Engineer: The surface to be covered is a stretch of beta strands and neighbouring loops on a DUF2845 domain-containing protein from Pseudomonas.

The target sequence is: MKKVLAKTVLMLGLTATAVVAHAATDTLRCGSQLISVGDRMFEVQQKCGQPVSQDIVGYKETVNHFRQVDQVQVQEWIYGPNSGMYQYLRFEGGRLVRIDSKRGR

The starting minibinder, 86 residues long, is: NERPPRMPREAYRLFRQAEQIQRDFVELLPRGLTRREQRRLIQQAQQILQQLQRVQRQQRSRQVRQKMQQIIQQLQRLLRRMRQAQ

Co-folded model of the target and the binder:
């Protein structure tokens, strides 16, 4: 008599995915001034001052206005902490494309 | 005129990992890094740097290698800052 012992081990892998809530916005207030998606790096620096971090973080393929494929530099600027909040500004080709607000660690 | 040189997918993955280390360091710095946190970030950054340099050496395009060099230099500067934080 053949004994077939099929023990089904249900491995419920508890993946504690720490979902960090990001709030994406089109504008950010810096003191009395407002920056918006589409602003140039110079405009943002004039209005918001020096970020605490300013780094080249990658490249993105895009199509320029001459219909040629191009690669533009991606930068991330970090402002904060301000009341525990950080602002992450993504620039593509020198223009602000995304603002993410995040509570710090 | 020609198709732009391709940045390899592994390079984009490594760029994101380096960015995350930068964010972690910036967020921890105001309250002070523990010795354990400092060592962990340095070890992670060193591993990413070694992988970036290996991928860079495999690239035939000088333009791709030069773009990767900018990220490598940023990561090397971050490593120096993290070592000096203690």
């Amino acid at each position: 008599m053949k004994k077939v012992l099929a023990k089904t081990v249900l491995m419920l892998g508890l993946t504690a995915t720490a979902v960090v809530a990001h709030a994406a916005t089109d504008t950010l207030r810096c003191g009395s001034q407002l920056i918006s998606v589409g602003d140039r790096m110079f405009e943002v620096q004039q209005k918001c001052g020096q970020p605490v971090s300013q780094d080249i973080v990658g490249y993105k393929e895009t199509v320029n206005h001459f219909r040629q494929v191009d690669q533009v530099q991606v930068q991330e600027w970090i402002y904060g902490p301000n009341s525990g909040m950080y602002q992450y500004l993504r620039f593509e080709g020198g223009r602000l494309v995304r603002i993410d607000s995040k509570r710090g660690r | 005129n020609e198709r732009p040189p391709r940045m390899p997918r592994e390079a984009y993955r490594l760029f994101r990992q380096a960015e995350q280390i930068q964010r972690d360091f910036v967020e921890l710095l105001p309250r002070g890094l523990t010795r354990r946190e400092q060592r962990r970030l340095i070890q992670q950054a060193q591993q990413i740097l070694q992988q970036l340099q290996r991928v860079q050496r495999q690239q035939r395009s000088r333009q791709v290698r030069q773009k990767m060099q900018q990220i490598i230099q940023q990561l090397q500067r971050l490593l120096r800052r993290m070592r000096q934080a203690q």

How do they meet?

Analyst: Every structure and effect on binding here is computed, not measured. The target offers nonpolar and aromatic residues, including I56, V57, Y59, I78 and Y88, among charged ones such as D55, E76 and K102. The binder covers them with helices 1 and 3, while its N-terminal loop reaches target V69 and Q71. Each variant is compared with the parent, the best design so far, and all mutations are in the binder.

Engineer: Up, down or flat: binding after P30W?

Analyst: Sharply down, in the prediction. Binder P30, in helix 1, rests against target P81. Tryptophan touches the same residue, so the contacts don't explain the drop.

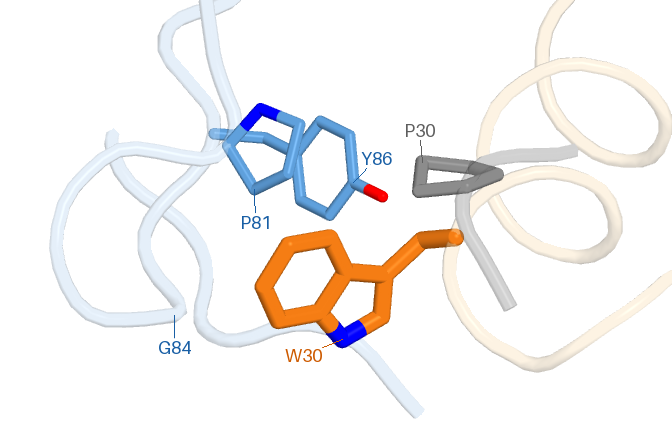
P30W beside target P81 and Y86, with the old side chain gray, the new one orange and target residues blue. Dashes in these pictures mark polar contacts in a single prediction; the description keeps to bonds found in a majority of the models.

Engineer: Does F15Y improve or worsen binding?

Analyst: It greatly worsens predicted binding. Binder F15, in helix 1, lies against target G58, and the variant has no reliable placement. An added hydroxyl may be hard to accommodate so near the target's backbone.

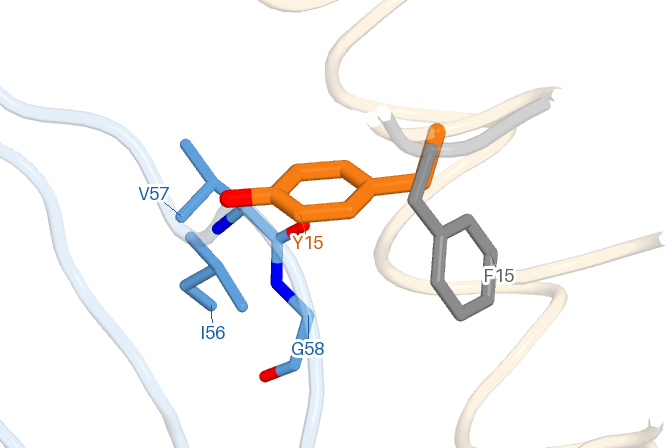
F15Y overlaid on the parent's pose, near target I56, V57 and G58.

Engineer: Is F15I+D24W bad news for binding?

Analyst: Yes, the predicted loss is large. In the parent, F15 covers target G58 and D24 forms a salt bridge with target R105. The variant's contacts are uncertain, and neither mutation can be blamed alone.

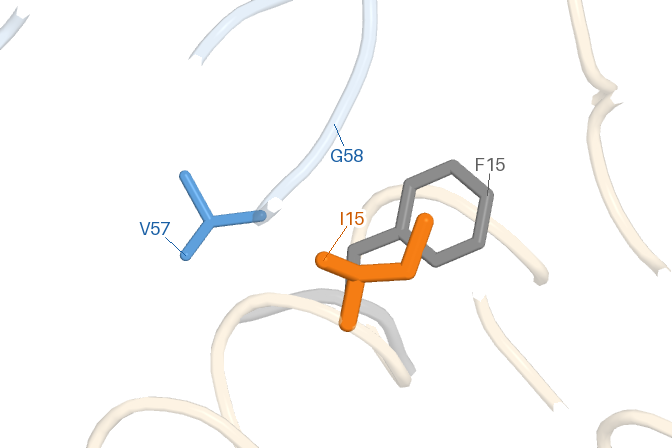
F15I overlaid on the parent's pose, near target V57 and G58.

Engineer: Should R23M be avoided?

Analyst: Yes, computed binding drops steeply. Binder R23, in helix 1, pairs with the negative charge of target E76 and leans on target Y88. The variant cannot be placed with confidence, plausibly because methionine has no charge to offer.

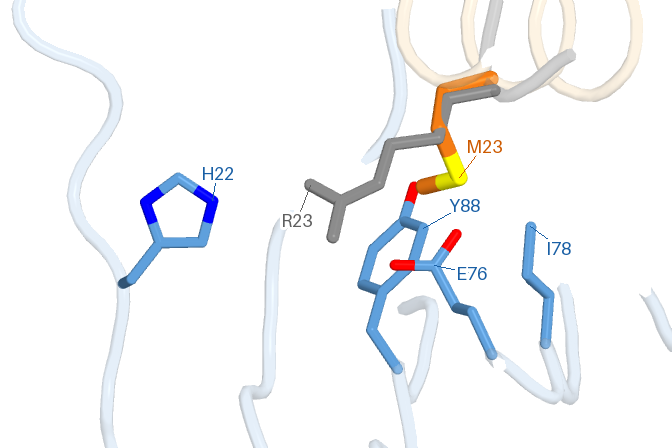
R23M overlaid on the parent's pose, near target E76, I78 and Y88.

Engineer: After Q22Y, is binding up, down or flat?

Analyst: Far down, as modelled. Binder Q22, in helix 1, hydrogen bonds to target S53 and D55. No dependable pose emerges with tyrosine, whose ring may be too bulky for this polar spot.

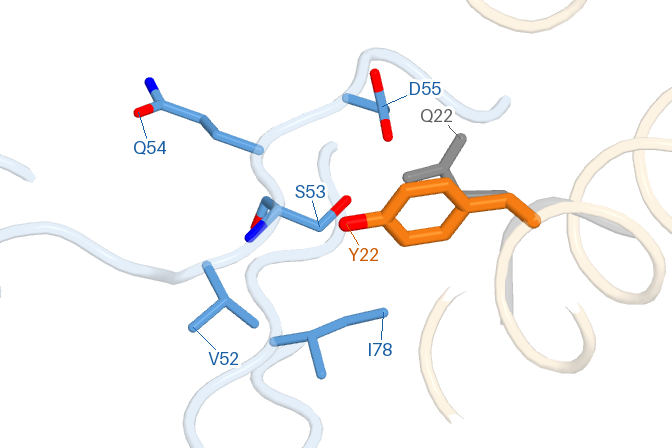
Q22Y overlaid on the parent's pose, near target S53, D55 and I78.

Engineer: Can you tell me whether E19T+I71V improves or worsens binding?

Analyst: It improves predicted binding and becomes the parent. Binder E19 touches target V57 but also puts its negative charge beside target E76. Threonine keeps the V57 contact without that charge. In helix 3, binder I71 sits against target I56 and V57, whereas the shorter valine only grazes I56 and Y59. Relief of repulsion is a likely reason, though the two mutations aren't separated.

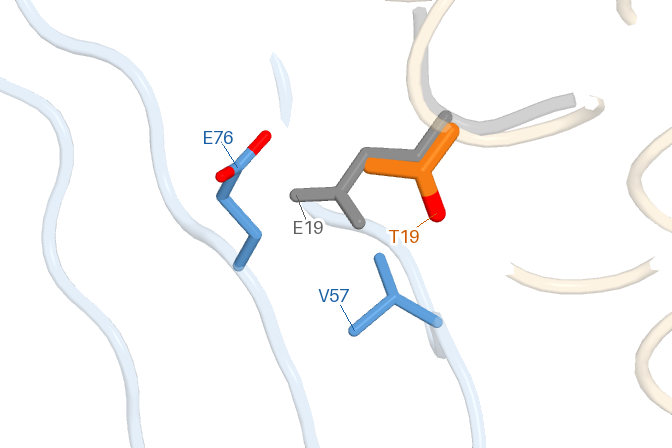
E19T with target V57 and E76.

Engineer: Is F15Y bad news on this new parent?

Analyst: Yes, predicted binding is again much worse. Here binder F15 touches target G58 and Y59, while tyrosine keeps only G58. Binder Q74 also loses its hydrogen bond to the backbone of target I56, which suggests the hydroxyl disturbs how the binder sits.

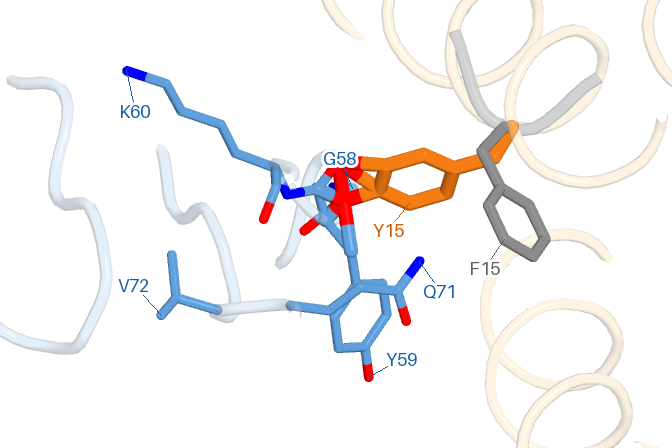
F15Y near target G58 and Y59, with the parent overlaid on the variant's pose.

Engineer: Should M7Y+R23M be avoided?

Analyst: Yes, modelled binding falls a long way. The parent's M7, in the N-terminal loop, touches target Y59, and its R23 bridges to target E76. The variant has no trustworthy pose. R23M is already damaging alone in the starting design, so this says little about M7Y.

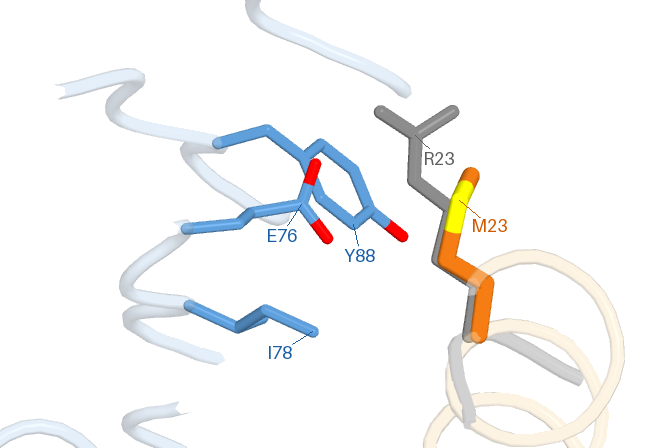
R23M from the double variant, overlaid on the parent's pose near target E76, I78 and Y88.

Engineer: Up, down or flat for T19Y+E27Q?

Analyst: Predicted binding is down. Tyrosine keeps threonine's contact with target V57 and also reaches target E76. Further along helix 1, glutamine preserves binder E27's contact with target Y86 and hydrogen bond to target Y88, but loses the salt bridge with target K102. Either the added bulk or the lost charge could contribute.

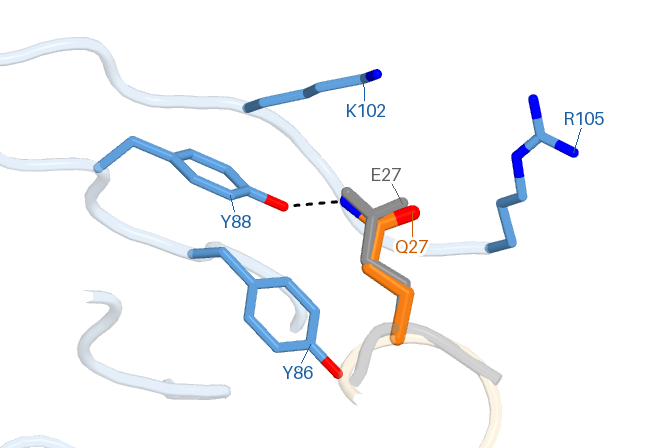
E27Q with target Y86, Y88, K102 and R105.

Engineer: Does P4R improve binding or worsen it?

Analyst: Neither; the prediction looks neutral, and the parent stays. Binder P4, in the loop, rests on target V69, while arginine just brushes target Q68, V69 and D70. That proline contact seems to matter little.

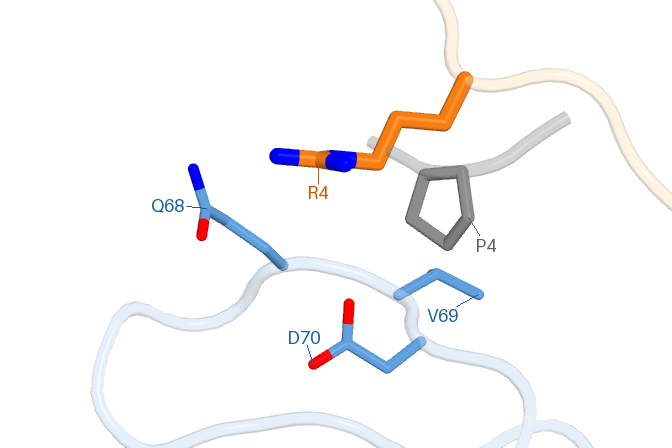
P4R near target Q68, V69 and D70, with the parent overlaid on the variant's pose.

Engineer: Is R23F bad news?

Analyst: Yes, binding is predicted to be far weaker. Phenylalanine lies against target E76, I78 and Y88 but cannot form arginine's salt bridge, and binder Q70 loses a hydrogen bond to target Q73. Nonpolar contact apparently cannot stand in for the charge pair.

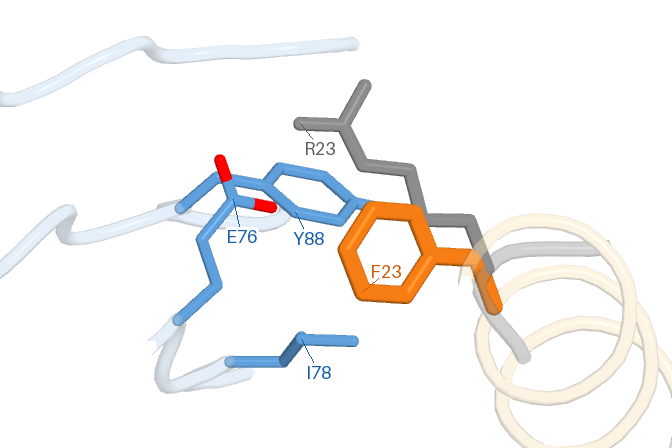
R23F with target E76, I78 and Y88.

Engineer: Should Y12L be avoided?

Analyst: No, it boosts computed binding and is carried forward. Binder Y12, in helix 1, presses on target Y59, whereas leucine only skims target G58 and Y59. Binder V71 now settles against target I56, and binder F15 loses contact with G58. The smaller side chain may let the helices seat better.

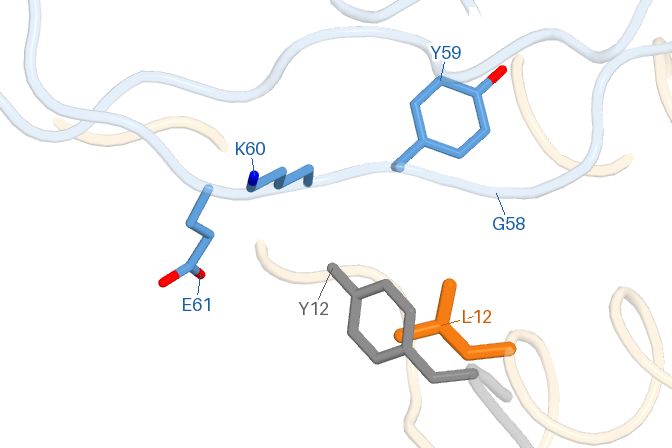
Y12L with target G58, Y59, K60 and E61.

Engineer: Binding after R23A+Q74S: up, down or flat?

Analyst: Heavily down, by the prediction. Alanine still touches target Y88 but loses the salt bridge with target E76. In helix 3, serine keeps glutamine's contact with target D55 and hydrogen bond to the I56 backbone, but no longer packs against I56. Elsewhere, binder V71 leaves target I56, binder P4 leaves target D70, and binder F15 regains target G58. The missing bridge fits the earlier R23 variants, though Q74S may share the blame.

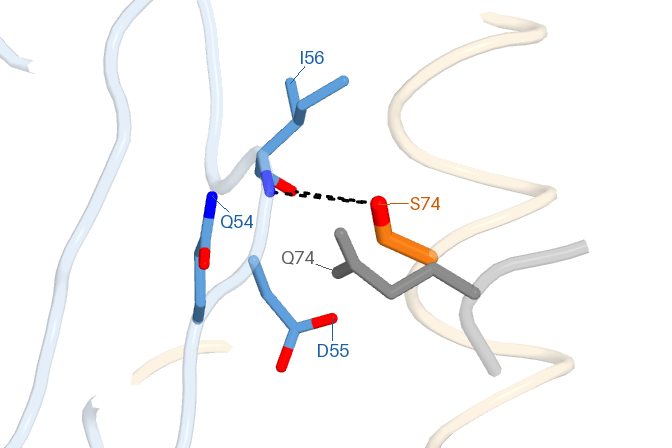
Q74S with target Q54, D55 and I56.

Engineer: Can you tell me whether Q22N helps or hurts?

Analyst: It helps predicted binding, and this variant becomes the parent. Binder Q22 at this stage touches target S53 and D55 but hydrogen bonds only to S53. Asparagine bonds to both, so an amide one carbon shorter seems to suit the spacing.

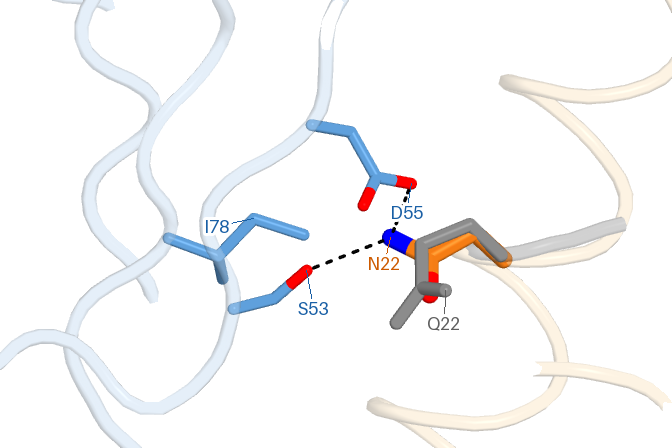
Q22N with target S53, D55 and I78.

Engineer: Is R23K+Q70H bad news for the binder?

Analyst: Yes, modelled binding declines. Lysine retains the salt bridge with target E76 and the contact with target Y88. Binder Q70, in helix 3, lies on target I56 and hydrogen bonds to target Y59, while histidine scarcely reaches either. That loss may explain the result, but lysine could also be an imperfect substitute for arginine.

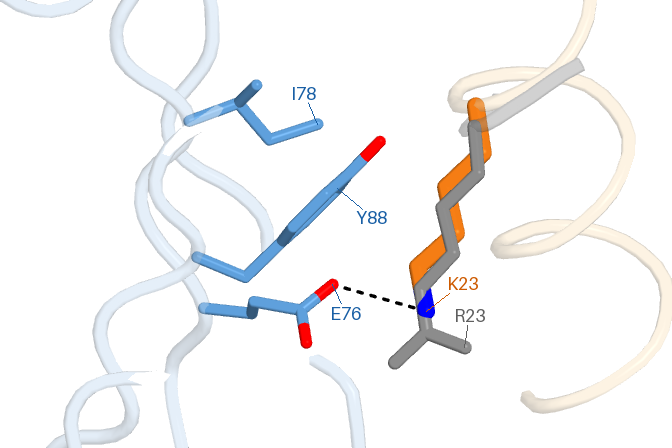
R23K with target E76, I78 and Y88.

Engineer: Should E27I be avoided?

Analyst: Not necessarily; it's predicted to be neutral, so the parent stays. Isoleucine keeps the contact with target Y86 but gives up the hydrogen bond to target Y88 and the salt bridge with target K102. Binder N22 and R31 gain packing against target D55 and R105 respectively, while binder P30 and Q70 lose theirs against target P81 and I56. Glutamate's polar contacts appear dispensable, or else the gains offset their loss.

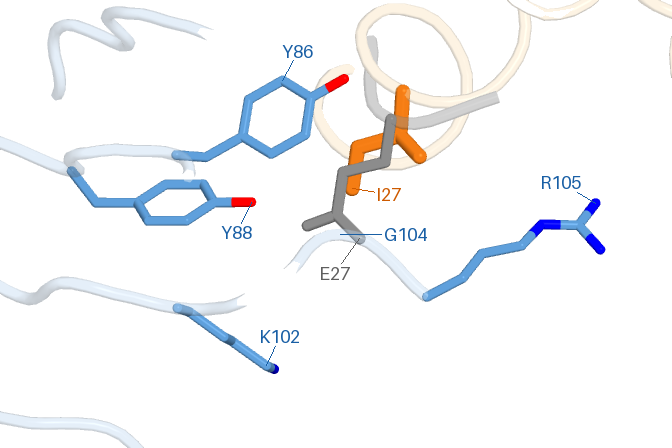
E27I with target Y86, Y88, K102 and R105.

Engineer: Which design is best overall?

Analyst: The one carrying Y12L+E19T+Q22N+I71V. Its predicted binding is far better than the starting design's, and its interface is modelled with confidence.

Its sequence is: NERPPRMPREALRLFRQATQINRDFVELLPRGLTRREQRRLIQQAQQILQQLQRVQRQQRSRQVRQKMQQVIQQLQRLLRRMRQAQ

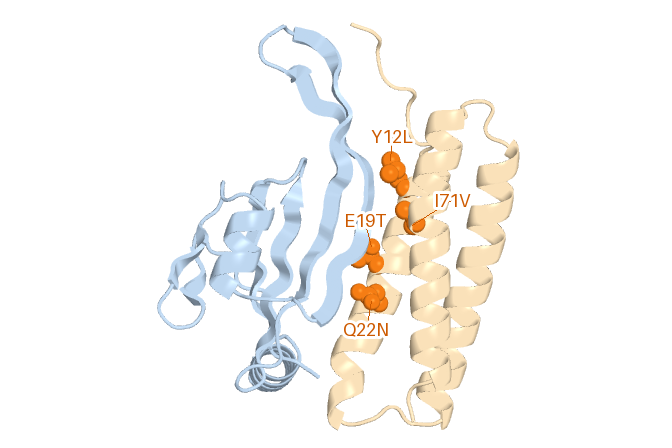
The whole final complex, with the target pale blue, the binder pale orange and side chains that differ from the start as orange spheres.

Engineer: What does this target want from a binder?

Analyst: Along binder helix 1, the predictions favor arginine at 23 to pair with target E76, a short amide at 22 to hydrogen bond with target S53 and D55, and phenylalanine at 15 against target Y59. They prefer leucine to tyrosine at 12. They also favor a small, uncharged threonine at 19 over target V57 together with valine at 71 by target I56, though that evidence covers only the pair.

In helix 3, the favored design keeps glutamines at 70 and 74, hydrogen bonded to target Y59 and the I56 backbone, although neither is varied alone. Binder positions 4 and 27 look more forgiving, accepting arginine and isoleucine respectively.

The predictions argue against removing the positive charge at binder position 23, adding a ring hydroxyl at 15, or placing a large aromatic side chain at 22 or 30. Less certainly, they also disfavor an acid at 19, where it faces target E76.